The target is a predicted nucleotidyltransferase from Bordetella trematum.

Target sequence: MPQPRGVDAQGRIAQLPDTPVPAPFDCLLKTAGDTLQQALGPSIHSLYVYGSVARGTARVGQSDLDLCLLLHTPATPAQQAQIDALRADLQTRCAGIVTKVDIDLGDAATALAPAHRLSWGYWLKHHCRCIAGPDLAARIAPFTPSRDIALAVNEGYDAALRSLATRIRRAGGDAALQKQAARQWIRATHILCAGDEPGWPQTLQDYADHCRRSHPALAAGLSFMLAQADTPDAPAESFARTLEGLLDTMQTLQAQQRRNAGARSP

Starting binder sequence: PQFIRYQAQKYLESSLDNSKDPYVIQLSDFYYYYKNSEEFSKEKYLNFLRELRRQVGDPAHFEDLKALAYLAYKIMMN

In silico complex, binder last:
């Protein structure tokens, strides 16, 4: 019997590999850590890498450097602006090795709060590798597949993707934004089907395949967005209209699922 | 990830919505008018910031407002 993808022998969501990050990405992680520590010092609780660098699949000149920075307490607006400036500086300094530097910002108090267990807790445990400071993931048990995780990690997806559609139109097309929107939409479809079969998606294709099985009516949208995630060449208006139509469909399907769930649970 | 950006946007909006500072109220009006607007641009942000600077006399107060305005700008542009 083949083991379902993305879970361990106990059926819990698989953890990232713990092997050392290879050169040249290890040097970038050290540079980023040193830069952030120098600027923010005692405000920093912990720093994590995620994405392809964390998974061990990063490719020089093609991959992003994706970081999560946790402060001890919520960042002030001034700290948020400072961190964005540090992100931009790191991106300039790391050009040629990574195409983009992202710093997602949070704080340890929020990340440990029970209200954020299925978002921050899940993310730190299953997507992040700690590279500086105390590792909060060590305090978090592995998660079991569930739709509640998909709901939590994709909270606000509709507004975020409609904002991306606006930005894409504003730019008259933008390959990076179109790739981002396509990937985010495909991942957001997990809300419709997470937990309805064994396993857990590991790749973008996994998300698309699961959604296609569960909701065949979305097959054309999934094929379009997979193509745009690889080669984001659609005209701005065509992409934005397609995305908005798919978002309308997702809202309809979510509403149907909520009605059906309510009918089954008097 | 998306949930982090969503949570950051909610945090900003709560800060805007709960303030009684008349200059934060101006920023809130500017933000909600241009949020997801195809008409928004960096020039509109810079013009808003220049007008706010003209009105706010206390430099420390303006720096706090500028920091908050920058976060709103990043959300409207990113």

All structures and binding outcomes described here are computed predictions, not measurements.

Q: How does R5Y, in the binder's first helix, compare with the starting design?

A: Predicted affinity is far lower. The binder's Arg5 sits close to the target's Arg167, so removing one of these positive charges might seem helpful. With Tyr5, however, the binder cannot be placed on the target with any confidence, and there are no new contacts to interpret. A bulky, rigid ring may fit poorly here, but that is only an inference. The starting sequence remains the working design.

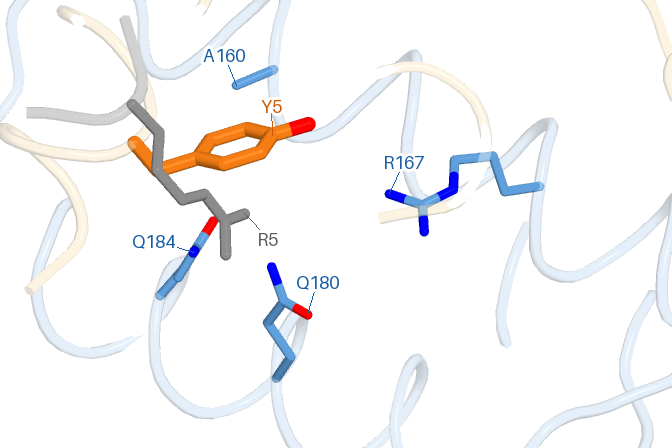
The R5Y swap with target residues Ala160, Arg167, Gln180 and Gln184; close-ups show the old side chain in gray, the new one in orange and the target's residues in blue. Throughout, dashed lines are the polar contacts of just the one model drawn; the text follows the consensus of the predictions, so the two can differ.

Q: What does L71V do in the binder's fourth helix?

A: This variant scores far above the working design. Val71 rests against the target's Pro77 and Gln80, just as leucine does, while elsewhere the binder's Tyr11 gains a contact with the target's Pro74. Valine is still hydrophobic but shorter, which may let the binder settle more comfortably against this proline-rich surface. L71V is carried forward.

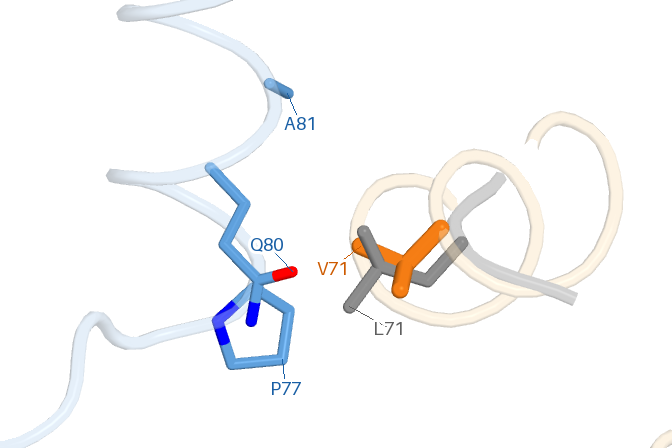
The L71V swap beside the target's Pro77, Gln80 and Ala81.

Q: K42E reverses a charge in the binder's third helix. What is the effect?

A: Predicted affinity is about the same. Neither lysine nor glutamate keeps a steady contact with the target, which probably explains why the sign of the charge matters so little. The binder's Tyr11 loses its contact with the target's Pro74 at no evident cost. The swap is not kept.

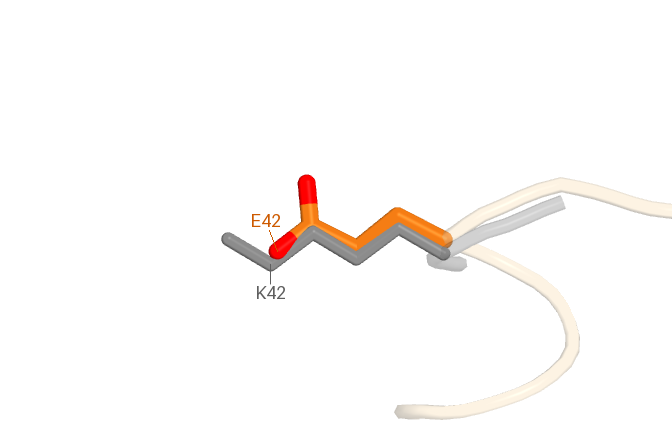
The K42E swap, with no target residue near enough to be drawn.

Q: What happens when Y6N puts a small amide in place of a ring in the first helix?

A: The variant scores about level with the working design. The binder's Tyr6 lies against the target's Glu155 and Gly156, whereas Asn6 hydrogen-bonds to the backbone of Glu155. The binder's Lys10 also gains a salt bridge to that glutamate, and its Gln2 gains contact with the target's Ala160. These additions may roughly repay the lost ring packing. Tyr6 stays.

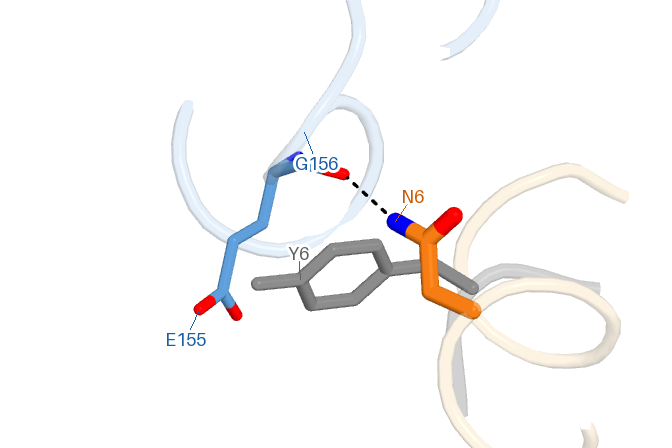
The Y6N swap next to the target's Glu155 and Gly156.

Q: How does A8Q, also in the first helix, fare?

A: Predicted affinity is higher. The binder's Ala8 has no lasting contact with the target, but Gln8 forms a hydrogen bond to the backbone of Leu105, in a target strand. Glutamine offers both the reach and the polar tip that alanine lacks, and the new bond is the likely source of the gain. The working design becomes A8Q/L71V.

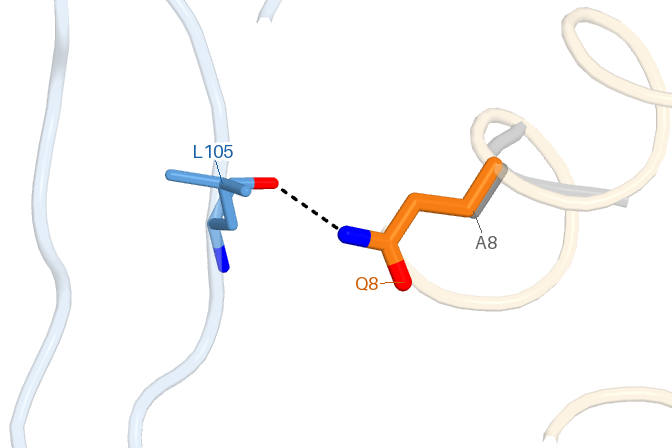
The A8Q swap and the target's Leu105.

Q: Further along that helix, what comes of S15L?

A: It scores above the working design. The binder's Ser15 makes no steady contact, whereas Leu15 reaches the target's Pro77. A proline ring offers a nonpolar surface, and leucine plausibly extends the hydrophobic cover that the binder's fourth helix already gives it. The swap is kept, making the working design A8Q/S15L/L71V.

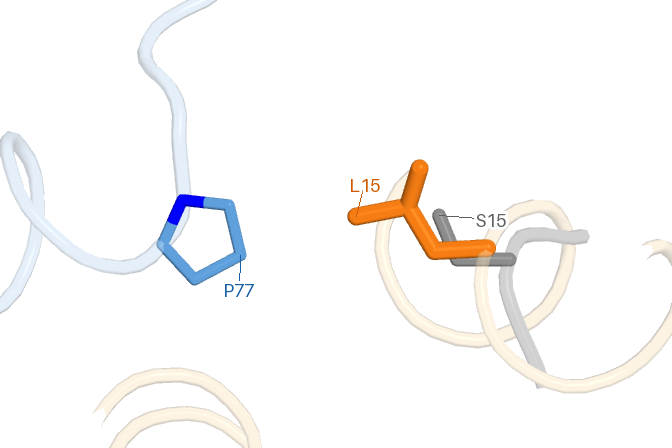
The S15L swap and the target's Pro77.

Q: Y11R places a positive charge in the first helix. How does it compare?

A: There is little change in predicted affinity. Like the tyrosine, the binder's Arg11 leans on the target's Pro74, and it adds a salt bridge to the target's Asp107 and a hydrogen bond to its Thr110. Charged groups must give up water to pair, which may cancel the benefit. Extra contacts do not guarantee a better prediction, and Tyr11 is retained.

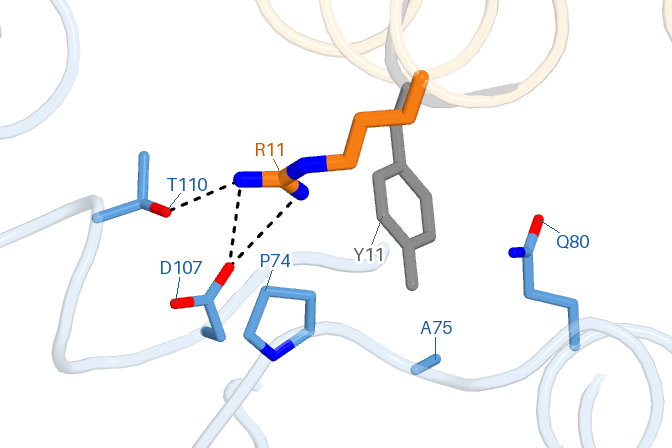
The Y11R swap among target residues Pro74, Ala75, Gln80, Asp107 and Thr110.

Q: What about L68R, in the fourth helix?

A: The two designs score about the same. Leucine and arginine at binder position 68 both meet the target's Pro77, perhaps because arginine's hydrocarbon stem can stand in for leucine while its charge stays in water. Elsewhere, a hydrogen bond that the working design makes from its Arg5 to the target's Gln184 is lost. Leu68 stays.

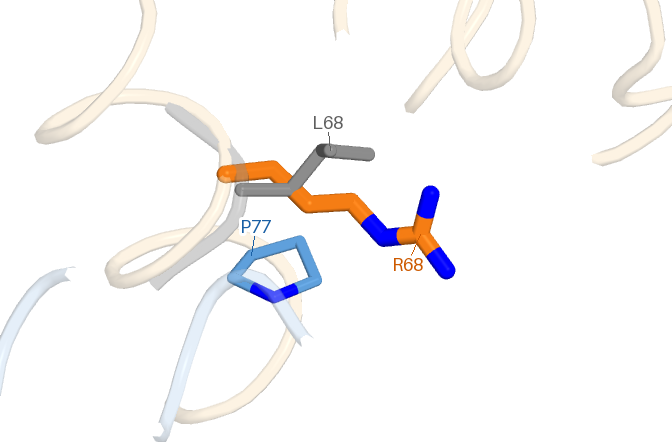
The L68R swap beside the target's Pro77.

Q: What does K42E do when made in the A8Q/S15L/L71V design?

A: Predicted affinity is again essentially unchanged. This third-helix position still has no stable contact with the target, whichever charge it carries. The same result in two backgrounds supports the view that it lies outside the interface. The working design keeps Lys42.

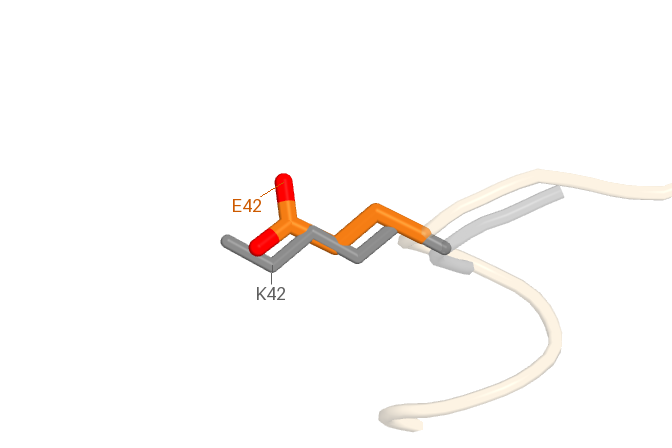
The K42E swap in this background, with no target residue within drawing range.

Q: N78V changes the binder's C-terminal residue. Where does it land?

A: It scores roughly even with the working design. The binder's Asn78 uses its backbone to hydrogen-bond with the target's Arg167. Val78 lacks that bond and only grazes the target's Leu164, Arg167 and Gln180. Chain ends are often mobile, so neither arrangement may contribute much. The swap is set aside.

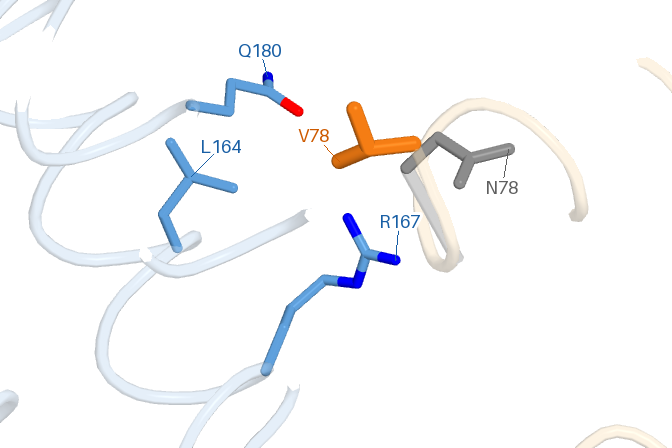
The N78V swap with the target's Leu164, Arg167 and Gln180.

Q: What follows from M76I, near the end of the fourth helix?

A: Predicted affinity holds about steady. The binder's Met76 makes only glancing contact with the target's Arg167 and Arg170, while Ile76 forms a backbone hydrogen bond to Arg170. That bond does not use the new side chain and appears to add little. Met76 remains.

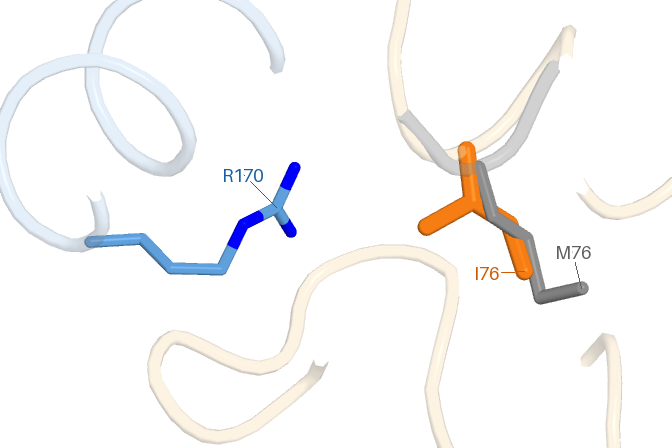
The M76I swap and the target's Arg170.

Q: Back in the first helix, how does L15K compare?

A: This variant scores below the working design. The binder's Lys15 still touches the target's Pro77, so the contact partner alone does not explain the drop. A flexible, charged lysine probably covers the proline ring less well than a branched, nonpolar leucine. That reading also fits serine, which is small and polar and likewise scores below leucine. Leu15 is kept.

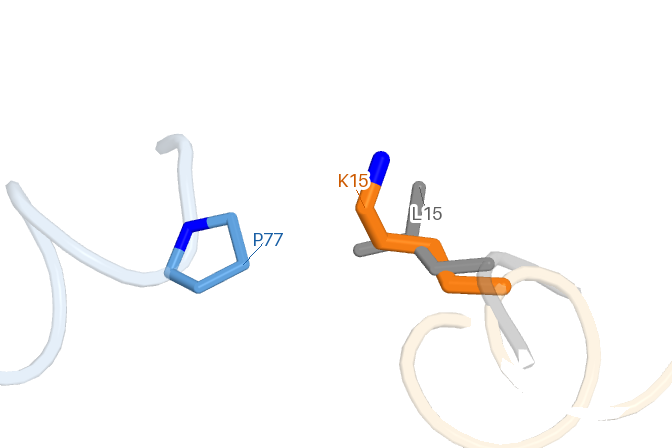
The L15K swap next to the target's Pro77.

Q: F3Y adds a hydroxyl to a ring near the start of the first helix. What is the result?

A: Predicted affinity is lower. The binder's Phe3 nestles among the target's Ser119, Trp120, Trp123 and Val153, and its backbone hydrogen-bonds to that of Val153. Tyr3 loses both the Trp123 contact and the backbone bond. Its neighbours change too: the binder's Gln2 and Arg5 lose their hydrogen bonds to the target's Gln184, and Gln2 leaves the target's Asn154 to rest against Ala160 and Gln184. The hydroxyl seems to suit this largely nonpolar pocket poorly, and may nudge the start of the helix out of place. Phe3 stays.

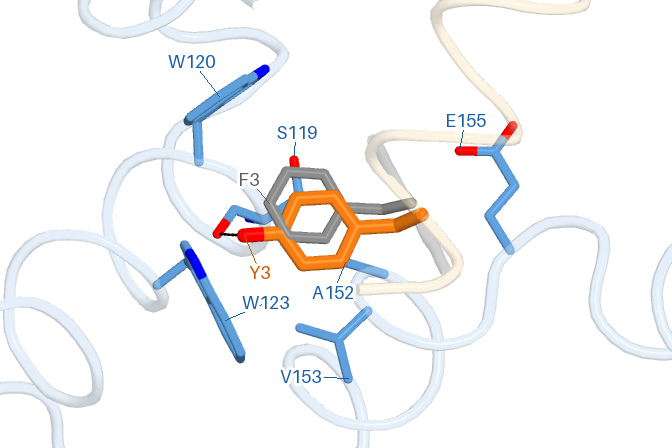
The F3Y swap among target residues Ser119, Trp120, Trp123, Ala152, Val153 and Glu155.

Q: What does E38L do in a loop midway along the binder?

A: It makes no clear difference to predicted affinity. The binder's Glu38 lies against the target's Arg169 without forming a salt bridge, and Leu38 keeps that contact while adding the target's Thr166. The backbones of the binder's Tyr34 and Lys35 also gain hydrogen bonds to the target's Arg170. The contacts do not reveal why these additions bring no benefit. The swap is not adopted.

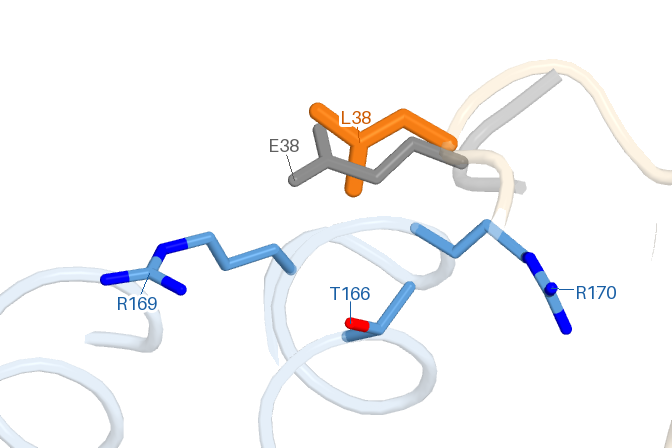
The E38L swap with the target's Thr166, Arg169 and Arg170.

Q: Y70F removes a hydroxyl in the fourth helix. How does the design respond?

A: It scores on a par with the working design. The binder's Tyr70 sits against the target's Ala81 and Asp84 and hydrogen-bonds to the aspartate. Phe70 preserves the packing without that bond, suggesting that the hydroxyl is dispensable. The bond from the binder's Arg5 to the target's Gln184 also disappears. Tyr70 is retained.

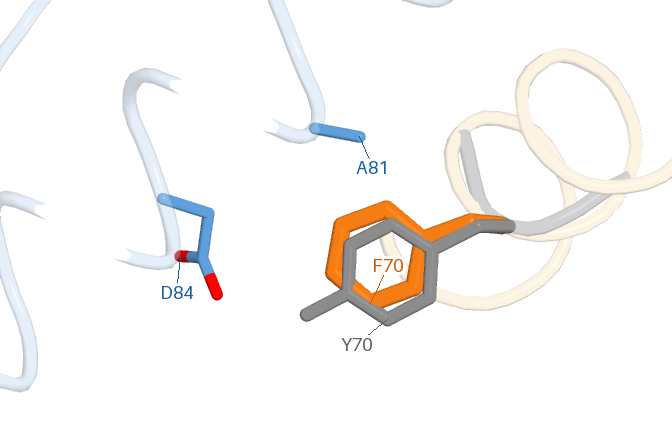
The Y70F swap beside the target's Ala81 and Asp84.

Q: What is the effect of F40D, in the binder's middle loop?

A: Predicted affinity hardly moves. The binder's Phe40 only brushes the target's Arg170, and the same is true of Asp40. An acidic side chain could in principle pair with that arginine, but no salt bridge appears, so the position is probably too peripheral to matter much. Phe40 stays.

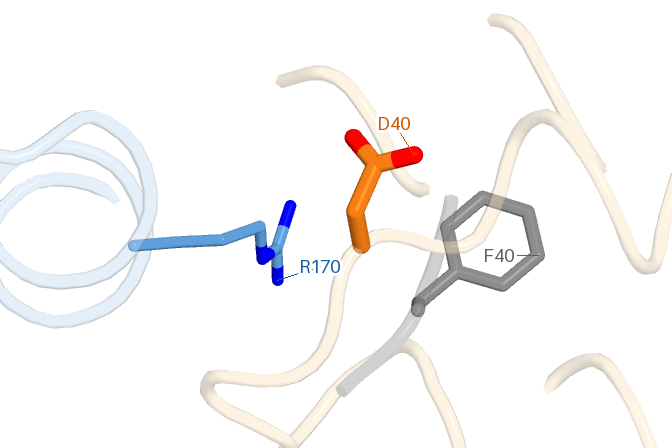
The F40D swap and the target's Arg170.

Q: How does N78W, which puts a large aromatic residue at the binder's C-terminus, fare?

A: It scores much like the working design. Trp78 makes the same backbone hydrogen bond to the target's Arg167 as Asn78 does, while the binder's Arg5 loses its bond to the target's Gln184. With asparagine, valine and tryptophan all giving similar results, this side chain appears to have little influence. The swap is not kept.

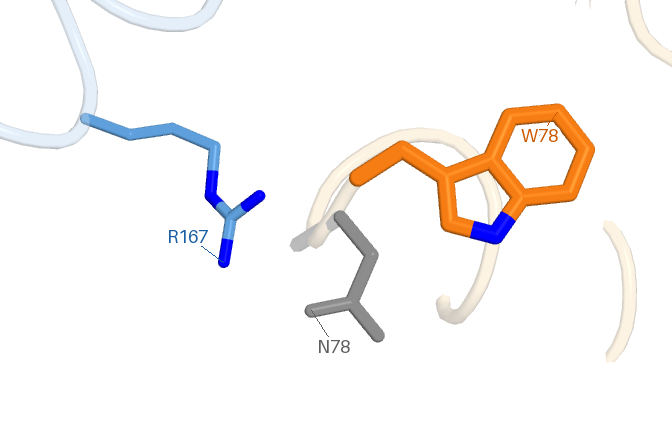
The N78W swap next to the target's Arg167.

The best design in the series is A8Q/S15L/L71V. Its predicted affinity is far higher than that of the starting design, and its interface is modelled with confidence.

Final binder sequence: PQFIRYQQQKYLESLLDNSKDPYVIQLSDFYYYYKNSEEFSKEKYLNFLRELRRQVGDPAHFEDLKALAYVAYKIMMN

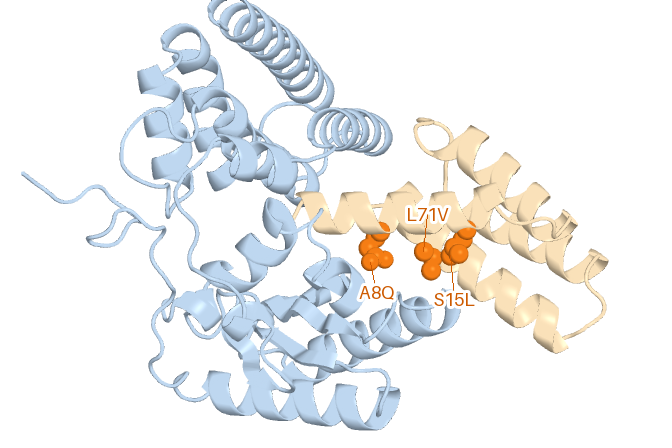
The whole final complex, with the target in pale blue, the binder in pale orange and the side chains that differ from the start as orange spheres.

The predictions favor a binder that engages two main regions of this target. One receives the start of the binder's first helix, where Pro1, Phe3 and Ile4 supply nonpolar surfaces around the target's Trp120 and Trp123, and position 3 prefers phenylalanine to tyrosine. Binder glutamines add hydrogen bonds around this cluster: Gln2 to the target's Gln184 and the backbone of Glu155 and Gly156, Gln7 to its His116 and Trp120, and Gln8 to the backbone of its Leu105. Of these glutamines, only Gln8 is tested by a swap, and it scores above alanine.

The other region is the target helix running from Pro77 to Asp84. Near Pro77, the predictions favor hydrophobic side chains of suitable size, with a compact valine at binder position 71 giving the largest gain and a leucine at position 15 adding to it. The binder's Ala67, Leu68 and the ring at position 70 extend the packing, and its Lys74 pairs with the target's Asp84.

The choices to avoid in the binder are tyrosine at position 3 or 5, serine or lysine at 15, and the longer leucine at 71. Positions 6, 11, 38, 40, 42, 68, 70, 76 and 78 each tolerate the swaps tried, and neither extra salt bridges nor extra backbone bonds to the target's Arg170 are enough to raise predicted affinity in these variants.